The surface this antibody Fv covers is mostly helical, with a short stretch of loop alongside, and it mixes leucines and other nonpolar side chains with glutamines and charged residues. It belongs to a biofilm development regulator of the YmgB/AriR family from Enterobacterales.

Target sequence: MADTNTVAHIRAYLLSTGHRFTGESEAFEAVIRALYSEGRQVSNQAIILRLRDEQASTSDKNRQTTLLSLLQLVAGYTPDDPHT

Starting antibody: VH: QVQLVQSGAEVKKPGSSVKVSCKASGGTSKVYVDHWVRQAPGQGLEWMGEIVPFTGRTDYNQRFKGRVTITADESTSTAYMELSSLRSEDTAVYYCARMDWFGGSFIIPIWGQGTLVTVSS VL: DIVMTQTPLSLSVTPGQPASISCRSSQSVLNDKGNSLLHWYLQKPGQSPQLLIYEASNRFSGVPDRFSGSGSGTDFTLKISRVEAEDVGVYYCMQDLQTTDTFGQGTKLEIK

The predicted pose of the binder on its target:
Amino acid sequence: MADTNTVAHIRAYLLSTGHRFTGESEAFEAVIRALYSEGRQVSNQAIILRLRDEQASTSDKNRQTTLLSLLQLVAGYTPDDPHT
Amino acid sequence: QVQLVQSGAEVKKPGSSVKVSCKASGGTSKVYVDHWVRQAPGQGLEWMGEIVPFTGRTDYNQRFKGRVTITADESTSTAYMELSSLRSEDTAVYYCARMDWFGGSFIIPIWGQGTLVTVSS
Amino acid sequence: DIVMTQTPLSLSVTPGQPASISCRSSQSVLNDKGNSLLHWYLQKPGQSPQLLIYEASNRFSGVPDRFSGSGSGTDFTLKISRVEAEDVGVYYCMQDLQTTDTFGQGTKLEIK
């Protein structure tokens, strides 16, 4: 339940661009589901840390690029530094 | 606008190593990719590898068989490329280039000025 | 690795005339979003490469509209509608779909 407002804003943004961020939206929801299923707090920082680990370890280039794009978006929506 | 400034030219003996630095200034993005590309005299561009400083991921062109190491120091905004076991064929201009987000795409519009490394016996 | 093949390797063009450079990839550079990850660079004499066209057809900021890119998948073309003296240099196509980025051999453009 923590950080629900920030997650909702990011979700809305990813969906607001039509199909432009479909892969990013899918990866975002997958991370959120994984955090919930593990009993962990779902916060912007927890999502970022999980995405950094996945980006560093995946060998699939399409997934690497999707995770980088999502990291750019999520890090840009952090309350203290919303630039692109 | 981001600017990439590279370290100066070097003359090296075969079998030694070289480490080229690439300092970024003016950048505001946290997530970007720094690429290294070389160009032998009169030849085309050859990709060497990349680093994602935010995540720590590196990828290398296997043509170099582990002779390349790319690192980054976020505290100084500097990336490094080290090439070991130098040969005369490694004489080239070495470029760093930054892939960053632009209009919904990751593209590489920003290149350093190049660093000439001469390997001579 | 994806091999990028440019033709011609050299062009000599009268100022004001058009020029066309072909780039062919050994396999598709189309990503899962339907974008061709094929980019064009110009390296002017003594300079670092500069981006002209990204993702096959998008002109980068500040690039004159006489430059245009087209193609999809494996077959790409860079066109200059009216060549100017400042356009001299070597043109490279590059793909970044796979882990190893690869460049074409380059096309040297000179003024007659």
């Amino acid at each position: 339940m923590a950080d629900t407002n920030t997650v909702a804003h990011i979700r809305a943004y990813l969906l607001s661009t039509g199909h432009r961020f479909t892969g990013e939206s899918e990866a975002f929801e997958a991370v959120i589901r994984a955090l919930y299923s593990e009993g962990r707090q779902v916060s912007n920082q927890a999502i970022i840390l999980r995405l950094r680990d996945e980006q560093a370890s995946t060998s699939d280039k399409n997934r690497q690029t999707t995770l980088l794009s999502l990291l750019q978006l999520v890090a840009g929506y952090t309350p203290d530094d919303p630039h692109t | 606008q981001v600017q990439l400034v590279q370290s100066g030219a070097e003359v090296k003996k075969p079998g030694s190593s070289v480490k080229v630095s690439c300092k970024a200034s003016g950048g505001t993005s946290k997530v970007y990719v720094d690429h290294w590309v070389r160009q032998a005299p009169g030849q085309g561009l050859e990709w060497m590898g990349e680093i994602v400083p935010f995540t720590g991921r590196t990828d290398y062109n296997q043509r170099f068989k582990g002779r390349v190491t790319i690192t980054a120091d976020e505290s100084t905004s500097t990336a490094y490329m080290e090439l070991s076991s130098l040969r005369s064929e490694d004489t080239a201009v070495y470029y760093c280039a930054r892939m960053d987000w632009f209009g919904g795409s990751f593209i590489i519009p920003i290149w350093g000025q190049g660093t000439l490394v001469t390997v001579s016996s | 690795d994806i091999v990028m093949t440019q033709t011609p390797l050299s062009l000599s063009v009268t100022p004001g005339q058009p020029a066309s450079i072909s780039c062919r990839s050994s396999q598709s550079v189309l990503n899962d979003k339907g974008n061709s990850l094929l980019h064009w660079y110009l390296q002017k004499p003594g300079q670092s490469p500069q981006l002209l066209i990204y993702e096959a057809s998008n002109r980068f900021s500040g690039v004159p509209d006489r430059f245009s890119g087209s193609g999809s998948g494996t077959d790409f073309t860079l066109k200059i509608s009216r060549v100017e003296a400042e356009d001299v240099g070597v043109y490279y196509c590059m793909q970044d779909l796979q882990t190893t980025d690869t460049f074409g051999q380059g096309t040297k453009l000179e003024i007659k």

Numbering runs sequentially along each chain. All the structures are computed models, so every effect on binding is a prediction rather than a measurement. Each design makes a substitution in the parent sequence, the best one so far, and is compared with it.

Problem: What does heavy-chain S29Y do, replacing a small CDR-H1 serine with an aromatic side chain?

Solution: Predicted affinity is about the same. Serine and tyrosine both merely graze target Q72, so the ring appears to find little use. Elsewhere, heavy-chain F106 gains a contact with target T65, without evident benefit. The parent sequence keeps serine.

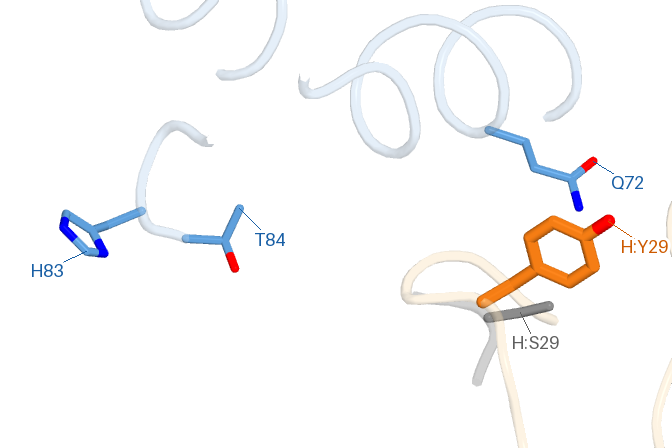
Heavy-chain S29Y is shown with the old side chain in gray, the new one in orange, and target Q72, H83 and T84 in blue. Here and below, any dashes link polar atoms that lie close in one sampled model; the text follows the consensus of the predictions, so the two can differ.

Problem: How does light-chain N31F fare, trading an amide in CDR-L1 for a phenyl ring?

Solution: It underperforms badly in silico and is dropped. The asparagine only brushes target N62, yet with phenylalanine the antibody cannot be placed reliably on the target. So faint a contact does not explain the loss; perhaps asparagine supports the shape of its loop.

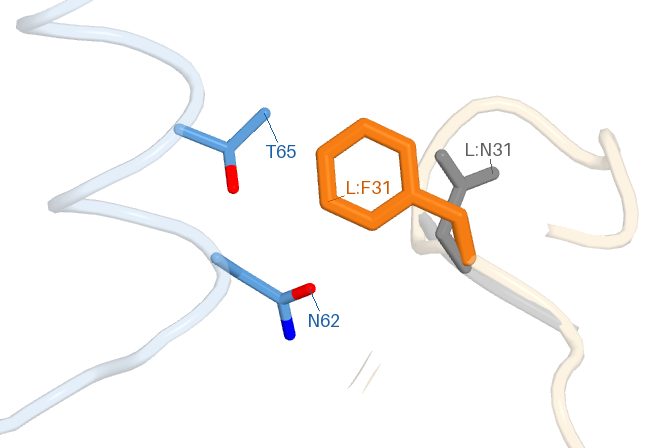
Light-chain N31F is shown with target N62 and T65.

Problem: What follows from heavy-chain T28H, which brings an imidazole into CDR-H1?

Solution: The substitution is expected to be neutral. Neither threonine nor histidine makes lasting contact with the target, which probably accounts for the indifference. Threonine stays.

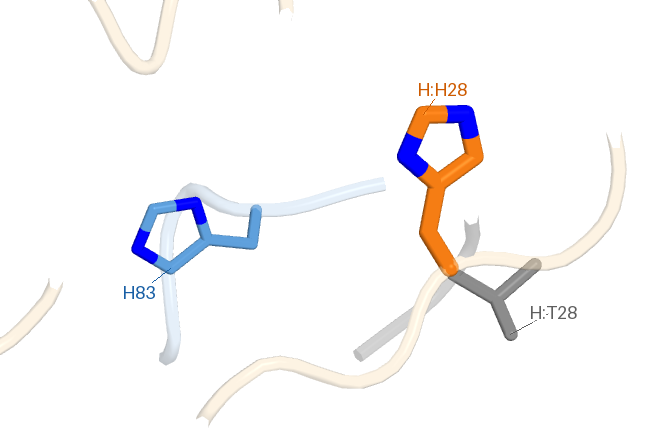
Heavy-chain T28H appears with target H83.

Problem: Heavy-chain F106W enlarges an aromatic side chain in CDR-H3. What is the effect?

Solution: Predicted affinity increases greatly. Phenylalanine rests against target L68 and S69. Tryptophan preserves that packing, extends it to target Q72 and forms a hydrogen bond with S69. An indole offers a broader face and an NH donor, which plausibly suits a helix where nonpolar and polar side chains sit together. F106W enters the parent sequence.

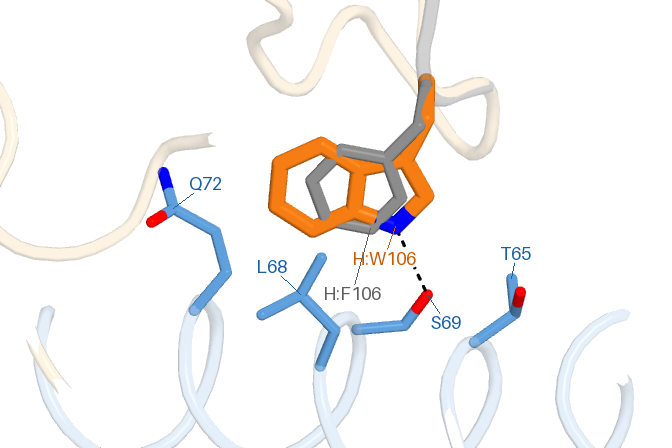
Heavy-chain F106W is drawn with target T65, L68, S69 and Q72.

Problem: What happens when heavy-chain D59Y exchanges a CDR-H2 carboxylate for a phenol?

Solution: Predicted affinity decreases sharply, and aspartate is retained. Aspartate scarcely reaches target Q64, whereas tyrosine lies against it and hydrogen-bonds to it. The model also gains packing between heavy-chain W101 and target L73, and a hydrogen bond from the heavy-chain G103 backbone to target R20. These gains leave the result unexplained: a design can make more contacts and still fare worse.

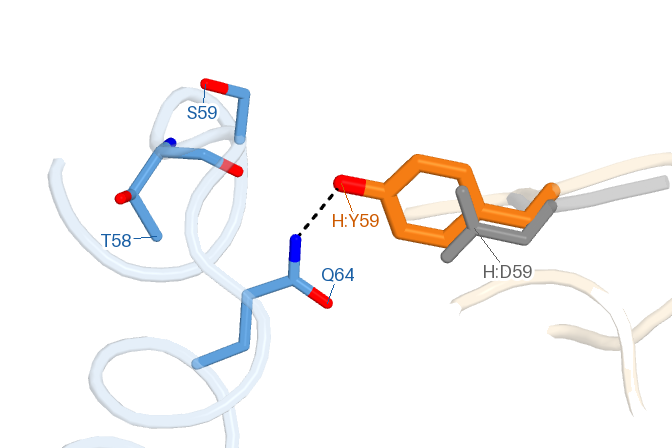
Heavy-chain D59Y is shown with target T58, S59 and Q64.

Problem: How does heavy-chain D100I compare, with a branched hydrocarbon replacing an acid in CDR-H3?

Solution: It outperforms the parent sequence in silico. Neither residue holds a stable contact with the target, so the cause may be indirect. Isoleucine might settle the loop that carries heavy-chain W101 and W106, or remove a poorly accommodated charge. D100I is carried forward alongside F106W.

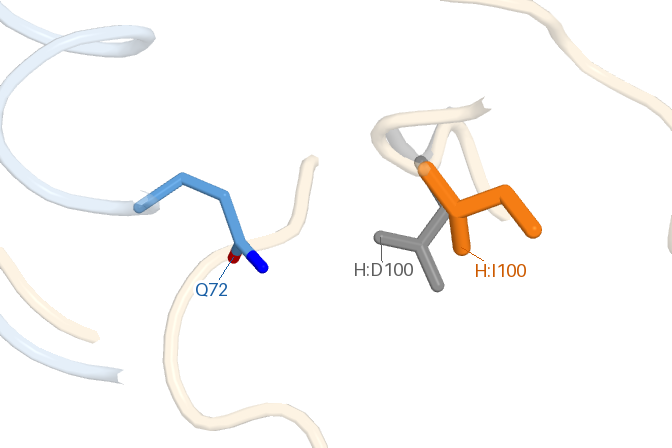
Heavy-chain D100I appears with target Q72.

Problem: Heavy-chain V52T swaps a methyl group for a hydroxyl in CDR-H2. What does that do?

Solution: It is expected to hurt, so valine remains. Valine sits against target L68, while threonine hardly meets it. Nearby, heavy-chain R57 gives up its hydrogen bond to target Q64 and bonds to the backbone of target Q55, A56 and T58. Since valine and threonine are similar in shape, the likely trouble is polarity facing a leucine.

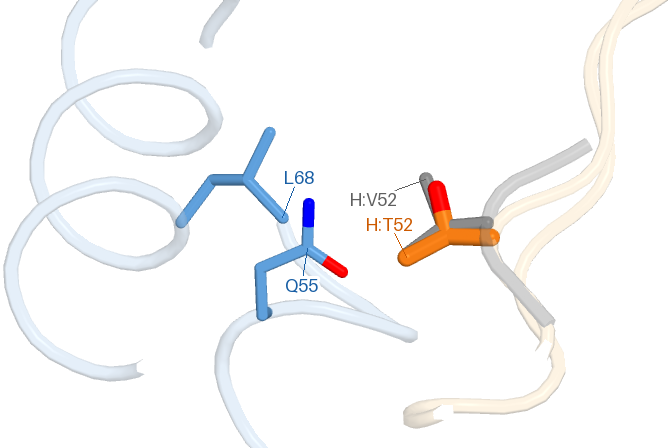
Heavy-chain V52T is drawn with target Q55 and L68.

Problem: What comes of heavy-chain W101H, exchanging one nitrogen-containing aromatic for another in CDR-H3?

Solution: Predicted affinity decreases, and the substitution is set aside. Tryptophan spans target F21, S69 and Q72. Histidine keeps only Q72, although it adds a hydrogen bond there. That bond apparently cannot replace the broad packing of the indole, which links the target's loop to its helix.

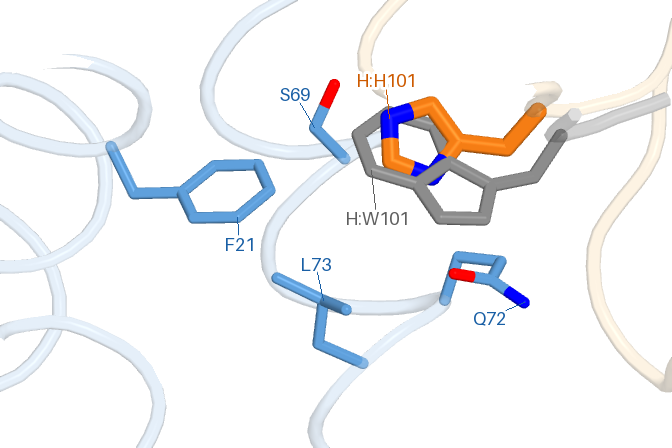
Heavy-chain W101H is shown with target F21, S69, Q72 and L73.

Problem: Light-chain D32N turns a CDR-L1 acid into its amide. How does the design respond?

Solution: It underperforms by a wide margin in silico. Aspartate lies against target N62, but asparagine has no persistent partner, and the antibody adopts a different pose. With side-chain size almost unchanged, the charge or hydrogen-bonding pattern of aspartate may be what helps orient the antibody. The parent sequence is unchanged.

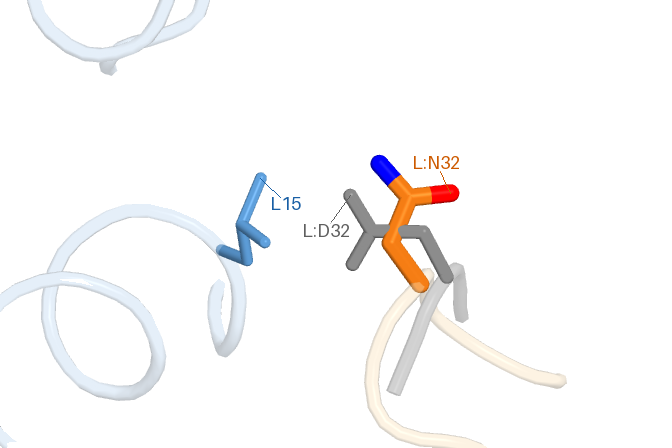
Light-chain D32N appears in superimposed models with target L15.

Problem: What is the effect of heavy-chain V31N, placing an amide where CDR-H1 has a valine?

Solution: Predicted affinity decreases steeply, so valine is kept. Valine nestles among target L68, L71 and Q72. Asparagine touches Q72 and hydrogen-bonds to it, but the leucine contacts disappear and the pose shifts. This suggests that covering the nonpolar patch is worth more than a polar bond at its edge.

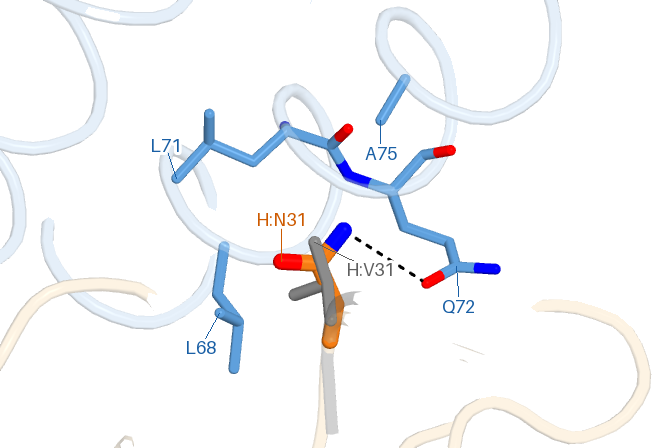
Heavy-chain V31N is drawn with target L68, L71, Q72 and A75.

Problem: How does light-chain L97Y fare, making an aliphatic CDR-L3 residue aromatic?

Solution: The design is level with the parent sequence in silico and is not adopted. Either side chain just skims target K61. Light-chain D32 loses its packing against target N62 at no apparent cost, which suggests that this contact alone does not explain the D32N result.

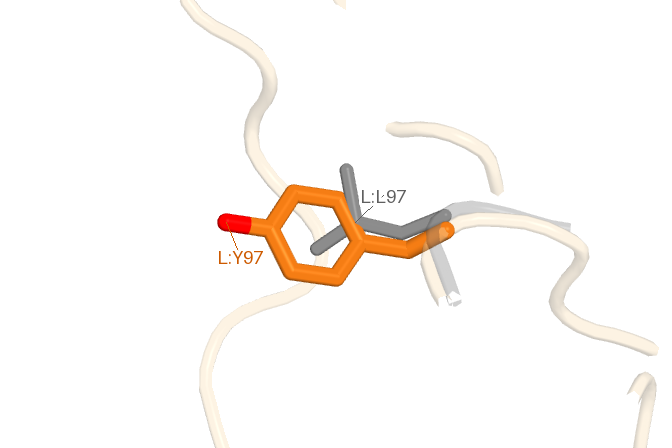
Light-chain L97Y is shown with no target residue close enough to draw.

Problem: Heavy-chain T55D introduces a negative charge into CDR-H2. What happens?

Solution: The substitution is expected to hurt and is left behind. Threonine packs against target R52 and Q55 and hydrogen-bonds to Q55. Aspartate retains that bond and the R52 contact, but its other packing moves from Q55 to target A56. The pose shifts, and heavy-chain R57 loses its hydrogen bond to target Q64. No salt bridge to R52 appears, so the acid may disturb the fit with little in return.

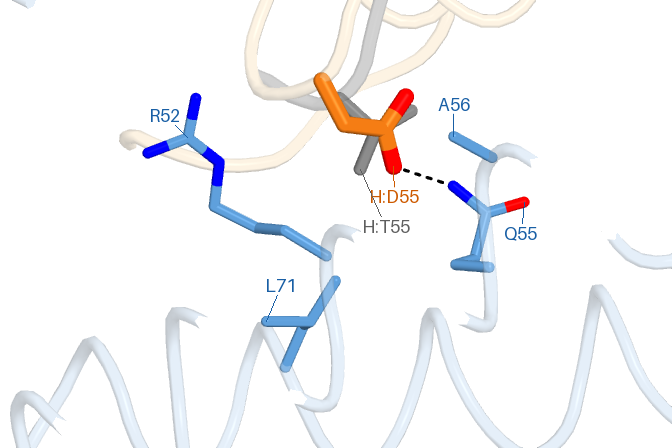
Heavy-chain T55D appears with target R52, Q55, A56 and L71.

Problem: What does heavy-chain W101D do, putting a carboxylate in place of a CDR-H3 indole?

Solution: It causes a large decrease in predicted affinity, and tryptophan stays. Aspartate still meets target Q72 but no longer reaches F21 or S69. Histidine loses the same contacts at a smaller cost, possibly because it keeps a ring, bonds to Q72 and brings no negative charge.

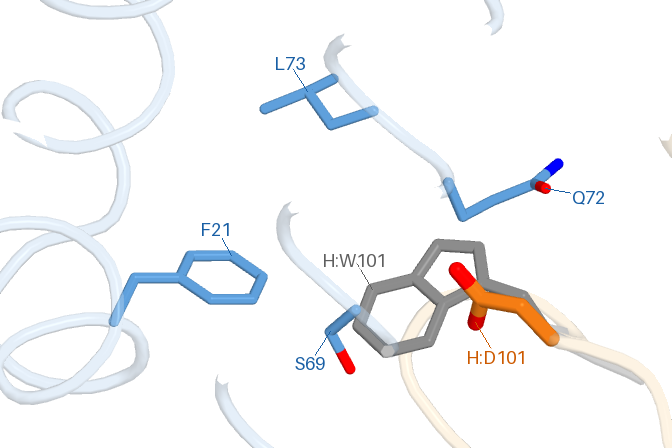
Heavy-chain W101D is drawn with target F21, S69, Q72 and L73.

Problem: Light-chain L97D places an acid in CDR-L3. How does it compare?

Solution: This design is expected to hurt binding severely and is discarded. Leucine's faint contact with target K61 gives way to faint contacts with target G18 and H19. The antibody shifts, breaking the hydrogen bond between heavy-chain R57 and target Q64. As tyrosine is tolerated, the position seems to accept bulky neutral residues more readily than a short charged one.

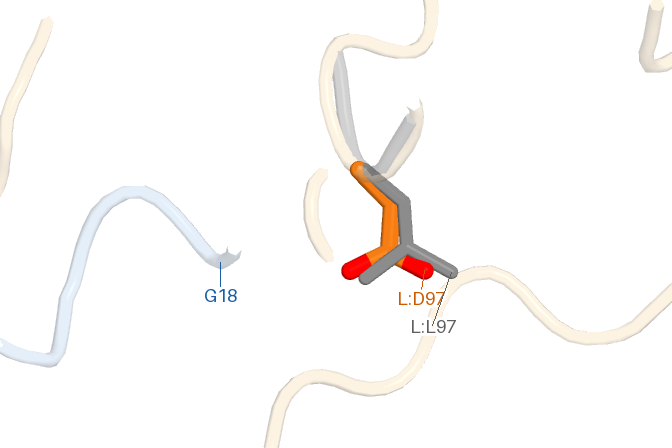
Light-chain L97D is shown in overlaid models with target G18.

Problem: What follows when heavy-chain V52L lengthens a nonpolar CDR-H2 side chain by one carbon?

Solution: Predicted affinity decreases markedly, and valine again remains. In a shifted pose, leucine contacts target F21 instead of L68. Heavy-chain T55 loses both its packing and its hydrogen bond with target Q55, and heavy-chain R57 loses its bond to target Q64. Taken with V52T, this implies a need for both the compact shape and the nonpolar character of valine.

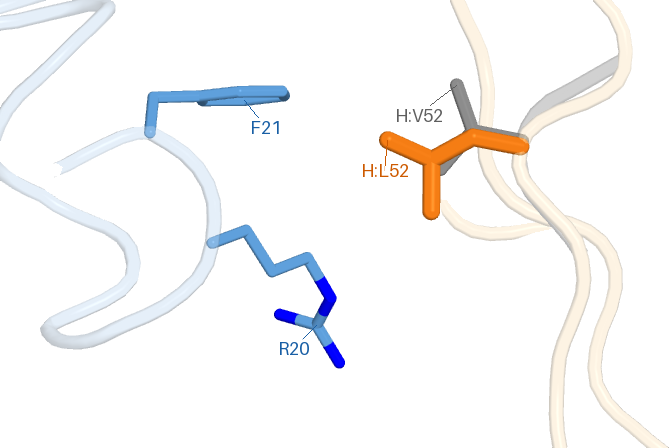
Heavy-chain V52L appears in superimposed models with target R20 and F21.

Problem: Heavy-chain R57E exchanges a base for an acid in CDR-H2. What is the result?

Solution: The design heavily underperforms in silico and is not kept. Arginine lies along target Q55, A56 and Q64, hydrogen-bonding to Q64. With glutamate, no dependable pose emerges, so its contacts cannot be described. A shorter side chain that accepts hydrogen bonds is presumably a poor stand-in for a long donor.

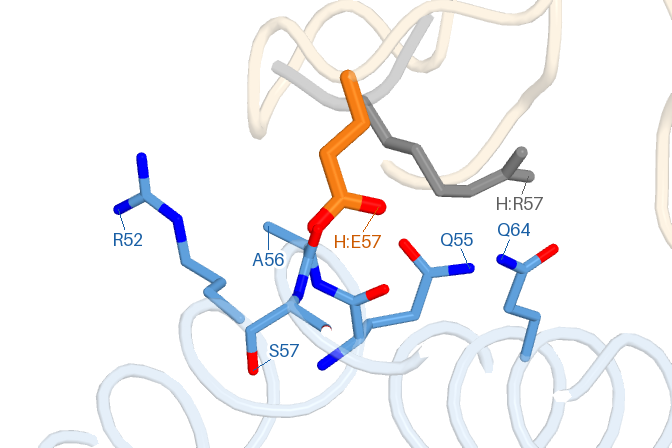
Heavy-chain R57E is drawn in overlaid models with target R52, Q55, A56, S57 and Q64.

Problem: How does heavy-chain V31H fare, with an imidazole replacing valine in CDR-H1?

Solution: Predicted affinity decreases greatly, and the parent sequence stands. Valine's packing against target L68, L71 and Q72 is lost as the antibody takes another pose. There, histidine contacts target Y13, L73 and G76 and hydrogen-bonds to Y13 and the Q72 backbone. As with asparagine, a larger, more polar residue seems ill suited to the original leucine patch.

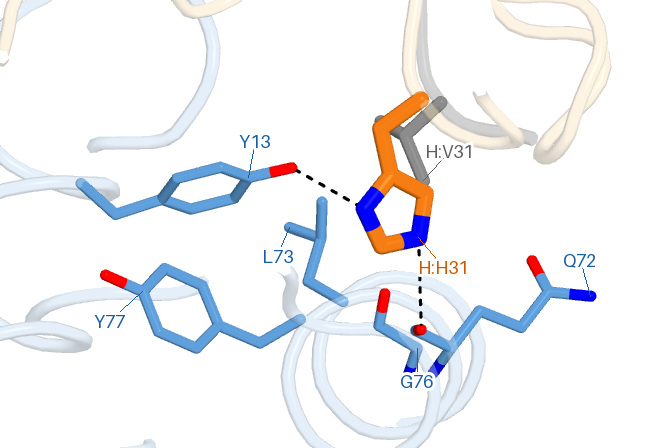
Heavy-chain V31H is shown in superimposed models with target Y13, Q72, L73, G76 and Y77.

The best design overall is heavy-chain D100I+F106W, which far outperforms the starting antibody in silico and has a confidently modeled interface.

Its sequence: VH: QVQLVQSGAEVKKPGSSVKVSCKASGGTSKVYVDHWVRQAPGQGLEWMGEIVPFTGRTDYNQRFKGRVTITADESTSTAYMELSSLRSEDTAVYYCARMIWFGGSWIIPIWGQGTLVTVSS VL: DIVMTQTPLSLSVTPGQPASISCRSSQSVLNDKGNSLLHWYLQKPGQSPQLLIYEASNRFSGVPDRFSGSGSGTDFTLKISRVEAEDVGVYYCMQDLQTTDTFGQGTKLEIK

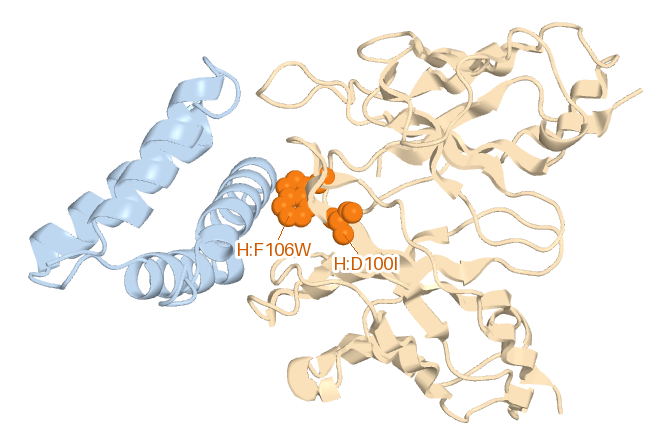
The whole final complex is shown with the target in pale blue, the antibody in pale orange, and the side chains of heavy-chain D100I+F106W as orange spheres.

What, then, does this target want from a binder? The predictions favor close coverage of the helix bearing target L68, S69, L71 and Q72. Compact nonpolar side chains, heavy-chain V31 and V52, suit its leucines. Broad indoles suit the adjoining mixed surface, with heavy-chain W101 reaching target F21 and heavy-chain W106 hydrogen-bonding to target S69. At heavy-chain position 100, isoleucine is preferred to aspartate despite making no steady contact.

Around that center, the models favor neutral heavy-chain T55 against target Q55, a long donor in heavy-chain R57 for target Q64, and retention of light-chain N31 and D32. Heavy-chain F54 covers target I48, R52 and L71, the heavy-chain G103 backbone bonds to target R20, and light-chain K33 forms a salt bridge with target E24, although no substitution tests these. Heavy-chain positions 28 and 29 tolerate the substitutions tried in the starting antibody, though S29 hydrogen-bonds to target Q72 in the final model.

The predictions argue against polar or larger residues at the interface valines, smaller ones at heavy-chain 101, tyrosine at heavy-chain 59, and acids at heavy-chain 55, 57 and 101 or light-chain 97. They also warn against accepting a new hydrogen bond at the price of established packing or the antibody's pose.